The target was a DUF2922 domain-containing protein from Eubacteriales.

Target sequence: MMKRLQMKFKCEDGKAYNMSLQNPKDGILAKDVKDAFNTILEKKLIVNKDGSEVNALEGAKIITTTTEVLF

Starting nanobody (VHH), numbered sequentially along the chain: QVQLVETGGGLVQTGGSLRLSCKASGRTSDAFGIGWFRQAPGKERDFVAKIVWPFGATTYADSVKGRFTISRDNASNMVYLLMNNLKPEDTAVYYCAALGFRNYDSDDAEDYDYWGQGTQVTVSS

Here is the predicted structure of the unmutated complex.
């Protein structure tokens, strides 16, 4: 069973910035993502390739992939 | 600037275990993650494992999966690499390195901004 955390951000220039993290810890709540976003915003930790800072969190989801081998 | 110091290297027999430590200091907010690399004589630095903020996401090289475990102690700014079932081929200088936010999912050494001095791990036959 494989897990990914996908977060969709928006930058000051209106462009999307998407982040996908593999094998995140268990038990992540919406609050945890929002707290991390507040840190990113406060400390200006994410800047896109054009120099625009992330300024909004548009969404977050955990994707779980299971593989059932029939043969 | 982020400063990284490795400790915990040494000599160990095949099948043994060792735990490496990486202490980060300075502007640690500039680092999105910490990775471990290793360099055997005459070879380039190879990716071993990484752990990234904020959710402890981990990635391992295929050659160490199931044997090595990377972890982070948020209270001490320490990252650990627990190495079990060591083999002679694991002999190398092990480096920890800091990964910036622009390249948050990279396993390439050239994408890491800050490096420690390295610690020697020797696995005897």
């Amino acid at each position: 069973m494989m897990k990914r955390l996908q977060m969709k951000f928006k930058c000051e220039d209106g462009k999307a910035y998407n982040m996908s993290l593999q094998n995140p810890k268990d038990g992540i709540l919406a609050k945890d993502v929002k707290d991390a976003f507040n840190t990113i915003l406060e400390k200006k930790l994410i800047v896109n390739k054009d120099g625009s800072e992330v300024n909004a969190l548009e969404g977050a989801k955990i994707i779980t992939t299971t593989t059932e081998v029939l043969f | 600037q982020v400063q990284l110091v490795e400790t915990g290297g040494g000599l160990v027999q095949t099948g043994g275990s060792l735990r490496l430590s990486c202490k980060a200091s300075g502007r640690t907010s500039d680092a999105f993650g910490i990775g471990w690399f290793r360099q055997a004589p005459g070879k380039e630095r190879d990716f071993v494992a990484k752990i990234v903020w904020p959710f402890g996401a981990t990635t391992y090289a295929d050659s160490v999966k199931g044997r090595f475990t990377i972890s982070r102690d948020n209270a001490s700014n320490m990252v650990y690499l627990l190495m079990n079932n060591l083999k002679p081929e694991d002999t190398a200088v092990y480096y920890c390195a800091a990964l910036g936010f622009r390249n948050y999912d990279s396993d390439d050494a050239e994408d890491y901004d800050y490096w420690g001095q390295g610690t020697q791990v020797t696995v005897s036959s």

All structures and binding outcomes here were predicted by a computer model, and none was measured.

The first step, Phe32Ser/Phe101Leu, replaced aromatic rings in the binder's CDR1 and CDR3 with a small polar side chain and an aliphatic one. The starting nanobody served as the template, the best design so far, but it could not be placed reliably on the target, so its contacts were unknown. When the pair was introduced, predicted binding weakened. The variant had no dependable pose either, leaving the loss unexplained.

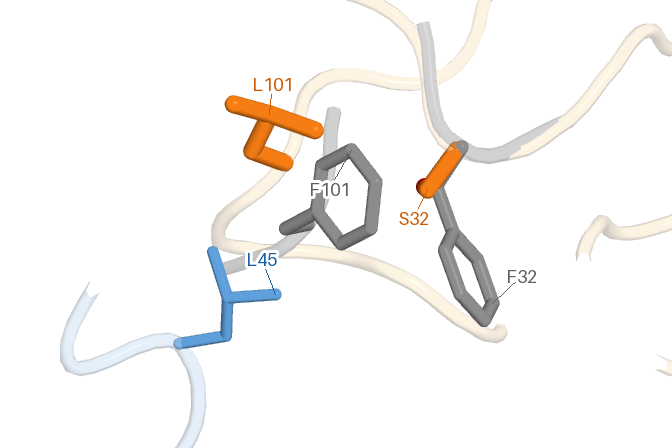
Phe32Ser/Phe101Leu near target Leu45, with the old binder laid onto the new pose (old side chains gray, new ones orange, target residues blue). These views use one predicted model apiece and draw its polar contacts as dashes; some don't hold up in repeat predictions, and the text doesn't count them.

The second step, Phe55Ile/Tyr104Phe, put a branched side chain in place of a CDR2 ring and took the hydroxyl off a CDR3 tyrosine. In the modelled complex, this variant bound less favorably than the template. Its placement was uncertain, and the cost could have come from either edit.

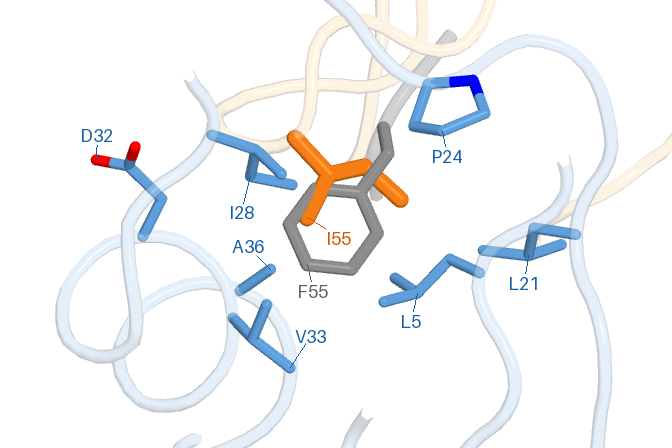
Phe55Ile with target Leu5, Leu21, Ile28, Val33 and Ala36.

Phe32Val/Phe55Leu kept both binder positions hydrophobic but made them smaller and aliphatic. With these edits, the binder's predicted hold on the target loosened. Lost aromatic surface may have mattered, although there was no trustworthy pose to support that reading.

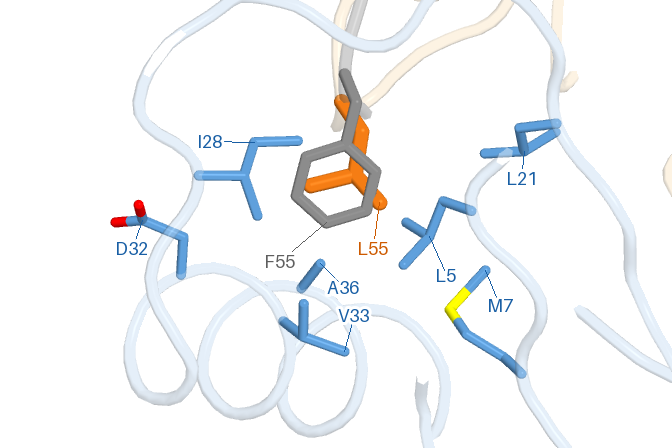
Phe55Leu with target Leu5, Met7, Leu21, Ile28 and Val33.

Phe55Ile/Thr58Ser tried isoleucine again, this time alongside the removal of a methyl group further along CDR2. Computed affinity held about level, and the template was kept. The binding geometry remained unresolved. The contrast with the second step suggested that the result of Phe55Ile depended on the edit accompanying it.

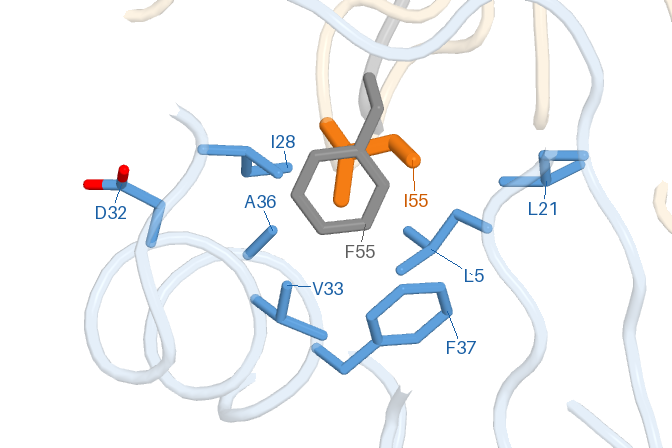
Phe55Ile with target Leu5, Leu21, Val33, Ala36 and Phe37.

Val52Ala/Phe55Lys trimmed one hydrophobic CDR2 residue and gave another a flexible, positively charged side chain. Once these edits were in the binder, predicted binding weakened. The loop had less nonpolar surface to offer, a possible cause, but no contacts could be assigned with confidence.

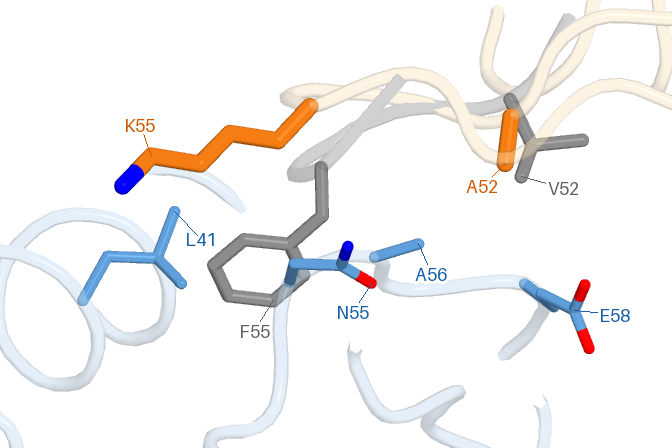
Val52Ala/Phe55Lys with target Leu41, Asn55, Ala56 and Glu58, the old binder laid onto the new pose.

Phe32Trp/Ala57Pro enlarged the CDR1 ring and put a proline into CDR2. The variant was modelled as binding less favorably than the template. Proline restricts the backbone and removes an amide hydrogen, while tryptophan needs extra room, but without a settled pose neither could be blamed.

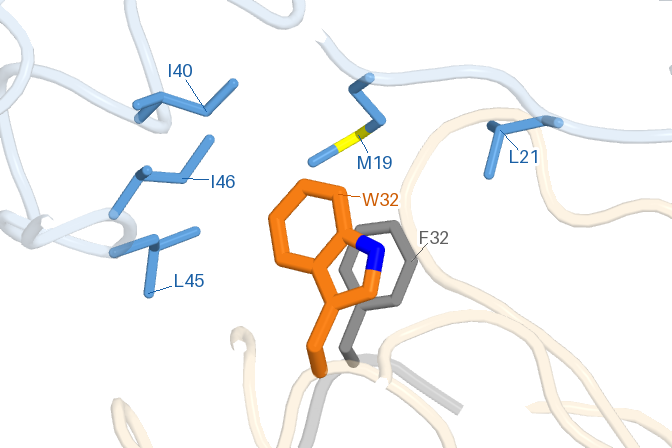
Phe32Trp with target Met19, Leu21, Ile40, Leu45 and Ile46.

Phe101Leu/Arg102Phe in effect moved a ring one place along CDR3 and removed a positive charge. With this pair, the computed grip on the target slackened. The model still found no clear way to seat the binder, so the reason stayed open.

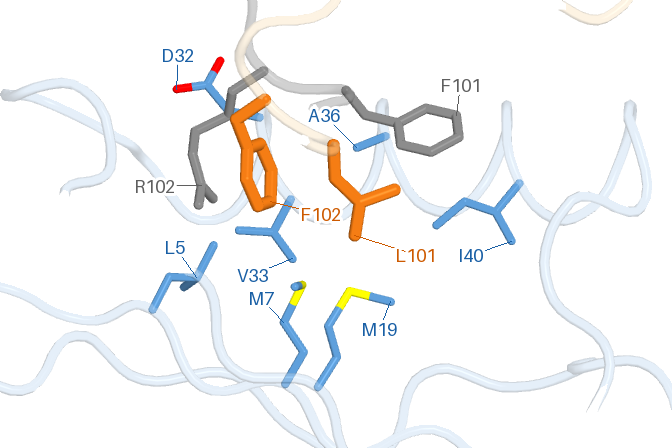
Phe101Leu/Arg102Phe with target Leu5, Met7, Met19, Ala36 and Ile40, the old binder laid onto the new pose.

Phe101His/Tyr104Phe kept rings at both CDR3 positions, making the first more polar and the second less so. Predicted affinity stayed about the same, and the edits were not carried forward. The pose was again doubtful, and the two changes might have been harmless or might have offset each other.

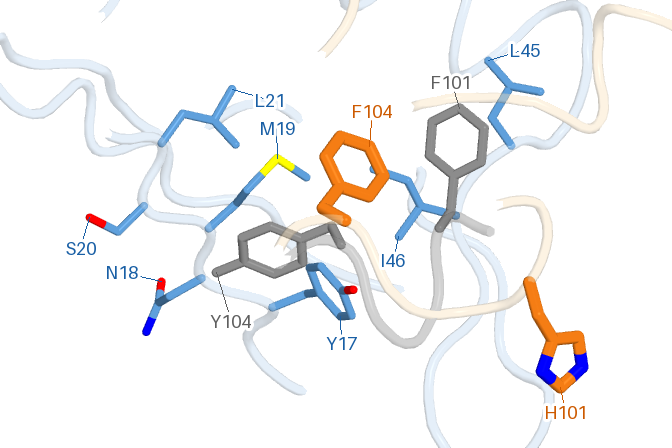
Phe101His/Tyr104Phe with target Tyr17, Met19, Leu21, Leu45 and Ile46.

Phe55Asn/Tyr104Met exchanged two binder rings for a small amide and a flexible thioether. When both were introduced, modelled binding weakened. This fitted a preference for aromatic bulk at one of the sites, though the structure was too uncertain to show one.

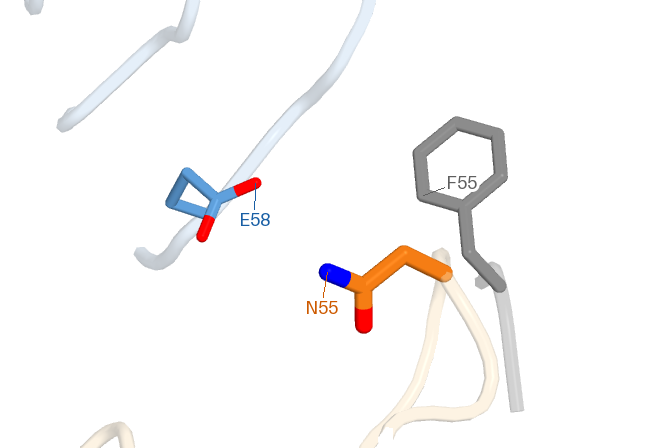
Phe55Asn with target Glu58, the old binder laid onto the new pose.

Phe55Ile/Tyr104Arg combined the CDR2 isoleucine with a long, charged side chain in CDR3. In the computed complex, the variant bound less favorably than the template, which was still the starting nanobody. No reliable contacts emerged to account for the drop.

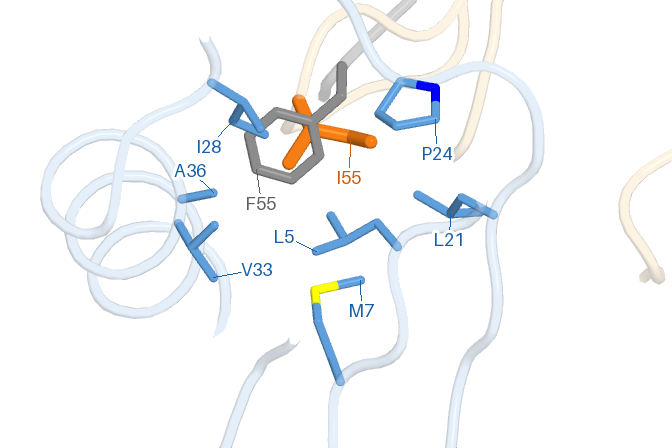
Phe55Ile with target Leu5, Met7, Leu21, Pro24 and Ile28.

Pro54Phe/Tyr104Trp replaced a CDR2 proline with an aromatic residue and enlarged the CDR3 ring. Neither old residue had known partners. With these edits, the predicted hold tightened, and the variant became the template. The binder now had a credible pose. Its Phe54 lay against Ala36 and Ile40 on a target helix, while its Trp104 rested on the target strand at Met19, Ser20 and Leu21 and hydrogen-bonded to Tyr17. An indole offers both a broad face and a hydrogen-bond donor, which plausibly suited that strand, but the gain belonged to the two edits together.

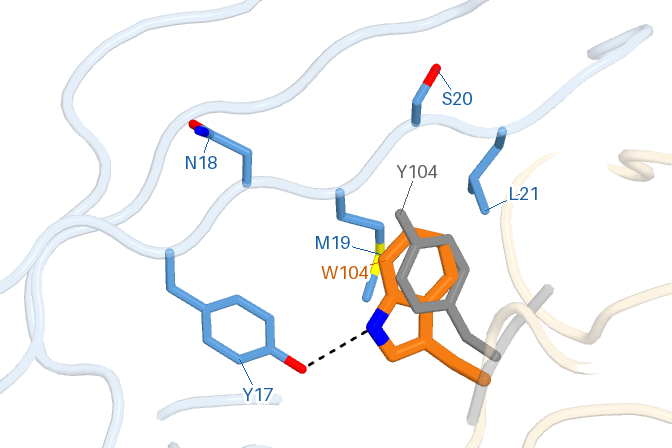
Tyr104Trp with target Tyr17, Asn18, Met19, Ser20 and Leu21.

Phe54Gly/Ala57Ser removed the new ring from target Ala36 and Ile40 and added a hydroxyl to a residue that sat against target Leu21. As a result, predicted affinity increased, and both edits passed into the template. Gly54 only grazed target Lys25, whereas Ser57 kept the Leu21 contact and hydrogen-bonded to the backbone of target Gln22. Elsewhere, binder Asp30 gained a salt bridge with target Lys43, and binder Val52 and Phe101 met target Leu21 and Ile40, respectively. Glycine may have let the loops settle while serine secured CDR2, although their effects were not separated. The ring at position 54 was evidently dispensable in this setting.

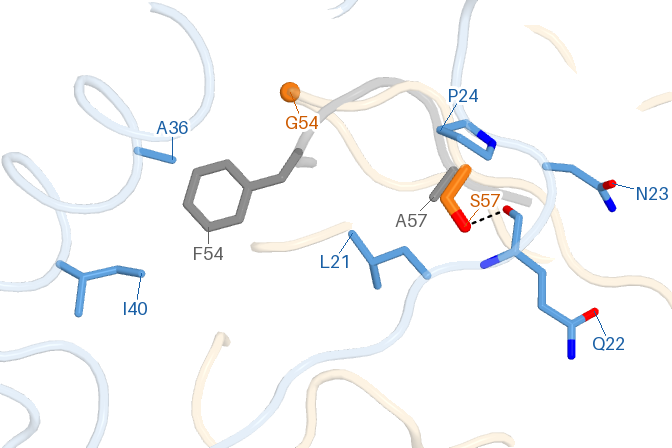
Phe54Gly/Ala57Ser with target Leu21, Gln22, Asn23, Pro24, Ala36 and Ile40.

Phe55Thr put a small polar residue into CDR2. In the template, Phe55 nestled among target Leu5, Met7, Leu21, Ile28, Asp32, Val33 and Ala36, and its backbone hydrogen-bonded to that of target Lys25. When threonine was introduced, predicted binding weakened sharply. The binder could no longer be placed with confidence. Threonine was probably too short and too polar to fill this largely hydrophobic pocket between the target's strands and helix.

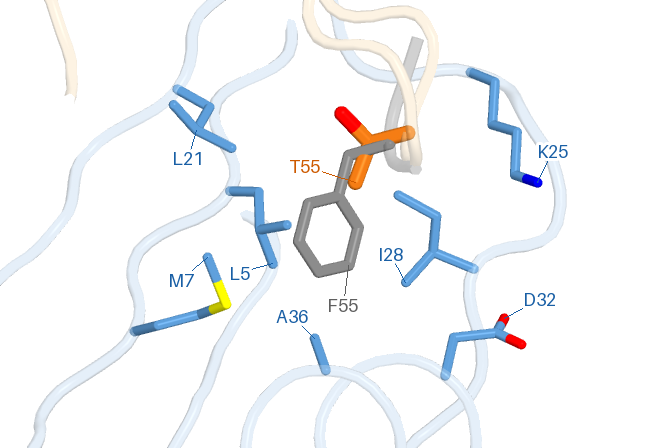
Phe55Thr laid onto the template's pose, with target Leu5, Met7, Leu21, Lys25, Ile28 and Ala36.

Arg102Trp placed a large ring in CDR3, where arginine had only brushed target Tyr17, Leu45 and Val47. In the modelled complex, the variant bound far less favorably than the template. Trp102 pressed against target Tyr17, Ile46 and Val54 and hydrogen-bonded to the backbone of Val47, while binder Phe101 reached target Phe9 and Met19. However, binder Asp30 lost its salt bridge, binder Phe32 left target Leu21, and binder Phe55 left target Ile28. The tryptophan seemed to win its local contacts by pulling the other loops out of position.

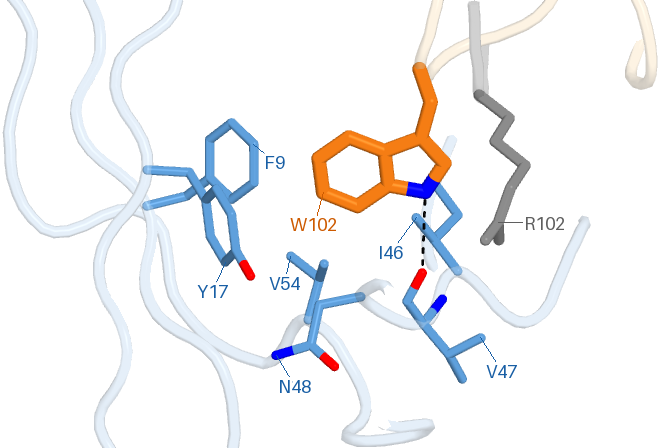
Arg102Trp with target Phe9, Tyr17, Ile46, Val47, Asn48 and Val54.

Thr58Ser/Phe101Ile changed a CDR2 residue whose backbone hydrogen-bonded to target Gln22 and Asn23, along with a CDR3 ring that leaned on target Ile40 and Leu45. With this pair, the predicted hold loosened. Ser58 preserved the hydrogen bonds, Ile101 added target Met19 and Ile46 to the ring's former partners, and binder Thr59 met target Gln22. Yet the salt bridge from binder Asp30 broke again, and binder Phe32 parted from target Met19. The branched isoleucine may have shifted the binder at the expense of CDR1, though a contribution from Thr58Ser could not be excluded.

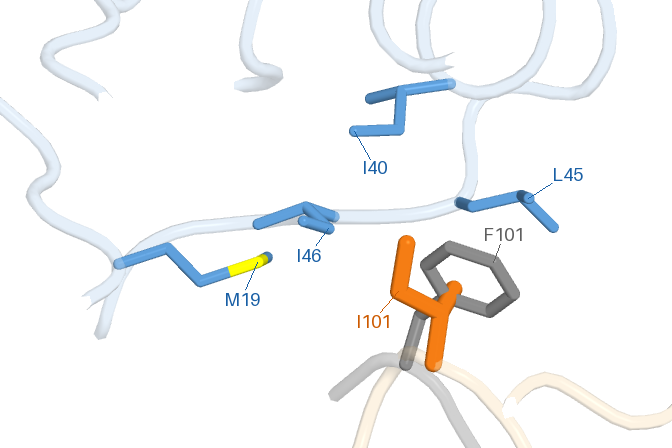
Phe101Ile with target Met19, Ile40, Leu45 and Ile46.

Phe55Tyr added a hydroxyl to the ring that occupied the target pocket around Leu5, Met7, Leu21 and Val33. As a result, computed affinity fell steeply. The variant had no well-defined pose. A likely explanation was that the pocket offered the hydroxyl too little room or no hydrogen-bond partner, so that being aromatic was not enough.

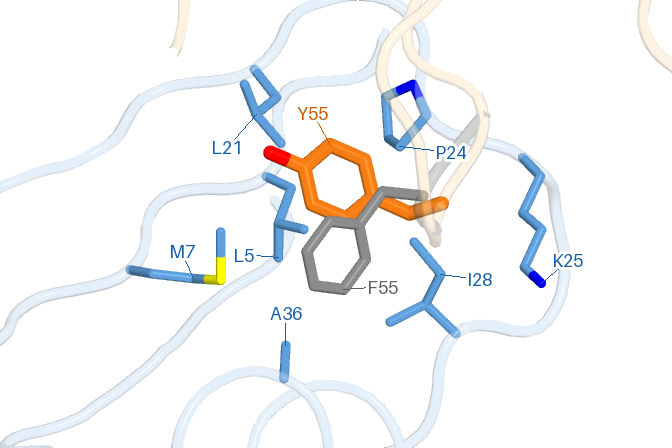
Phe55Tyr laid onto the template's pose, with target Leu5, Met7, Leu21, Pro24, Ile28 and Ala36.

Gly54Ser/Gly56Phe gave side chains to the glycines flanking binder Phe55. Both had lightly touched target Lys25, and Gly56 had also skimmed target Asn23 and Pro24. When the pair was introduced, predicted binding became much weaker. Ser54 just reached target Ala36 and Phe56 lay against target Lys25, but Phe55 lost contact with target Asp32. One or both glycines probably allowed the tight backbone turn or close approach needed to seat that ring.

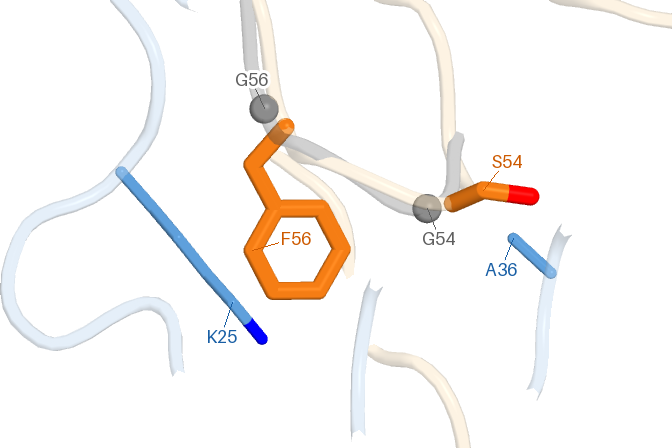
Gly54Ser/Gly56Phe with target Lys25 and Ala36.

Phe55Thr/Arg102Lys replaced the pocket-filling ring and made a charge-preserving swap at the residue that skirted target Tyr17, Leu45 and Val47. The variant was modelled as binding far less favorably than the template. Its position on the target became uncertain, as with Phe55Thr alone. Loss of the ring was probably sufficient to explain this, so little could be learned about lysine.

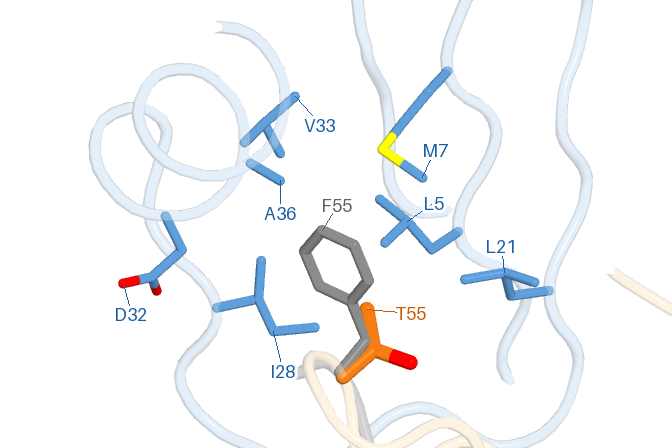
Phe55Thr laid onto the template's pose, with target Leu5, Met7, Leu21, Ile28, Asp32 and Val33.

Phe101Trp enlarged the CDR3 ring that rested on target Ile40 and Leu45. With this edit, the binder's predicted hold tightened, and the variant became the template. Trp101 kept the same partners, and neighboring Arg102 gained a hydrogen bond to the backbone of target Lys44. Binder Val52 drew away from target Leu21, but the salt bridge survived. The wider ring probably covered the hydrophobic patch more fully without displacing CDR1.

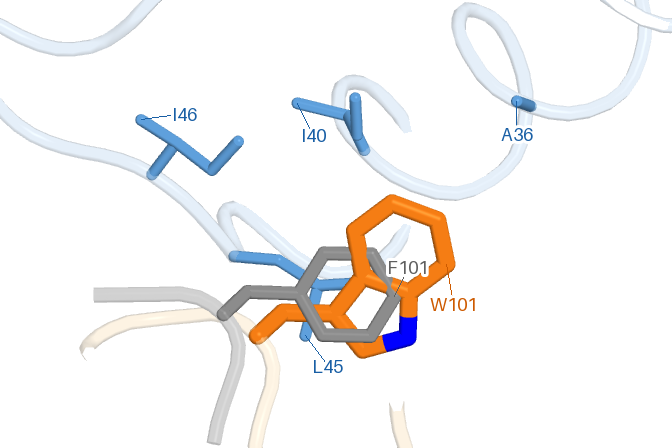
Phe101Trp with target Ala36, Ile40, Leu45 and Ile46.

This template was the best design overall, differing from the start by Pro54Gly/Ala57Ser/Phe101Trp/Tyr104Trp. It was predicted to bind far better than the starting nanobody, with moderate confidence in the modelled interface.

Final sequence: QVQLVETGGGLVQTGGSLRLSCKASGRTSDAFGIGWFRQAPGKERDFVAKIVWGFGSTTYADSVKGRFTISRDNASNMVYLLMNNLKPEDTAVYYCAALGWRNWDSDDAEDYDYWGQGTQVTVSS

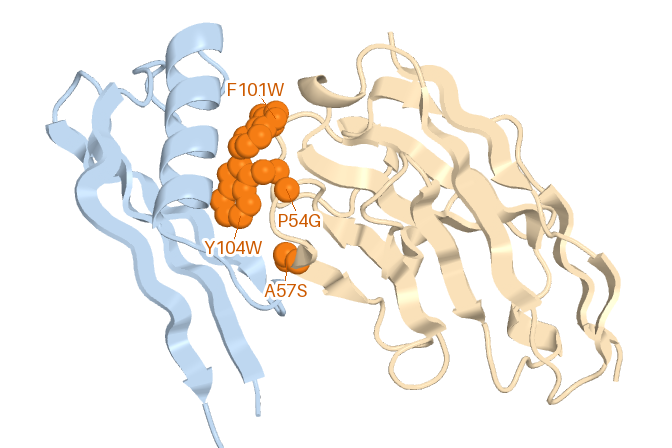
The whole final complex, with the target pale blue, the binder pale orange and the side chains that differ from the start as orange spheres.

The predictions favored a binder that anchored Phe55 in the target's hydrophobic pocket between strands and helix, with glycines on either side at positions 54 and 56. Next to that anchor, they favored a small hydrogen-bonding residue, Ser57, facing the backbone of target Gln22, while position 58 reached target Gln22 and Asn23 through its own backbone. In CDR3 they favored broad aromatics, with Trp101 on target Ile40 and Leu45, and Trp104 on target Met19 and Leu21 and hydrogen-bonded to Tyr17. CDR1 completed the interface by pairing acidic Asp30 with target Lys43 and laying Phe32 on target Met19 and Leu21, although neither was edited once a pose had emerged.

In that pose, the changes to avoid were threonine or tyrosine at binder position 55, tryptophan at 102, and the pairs Gly54Ser/Gly56Phe and Thr58Ser/Phe101Ile. Extra contacts in CDR3 improved predicted binding only when the Phe55 anchor and the CDR1 contacts stayed in place.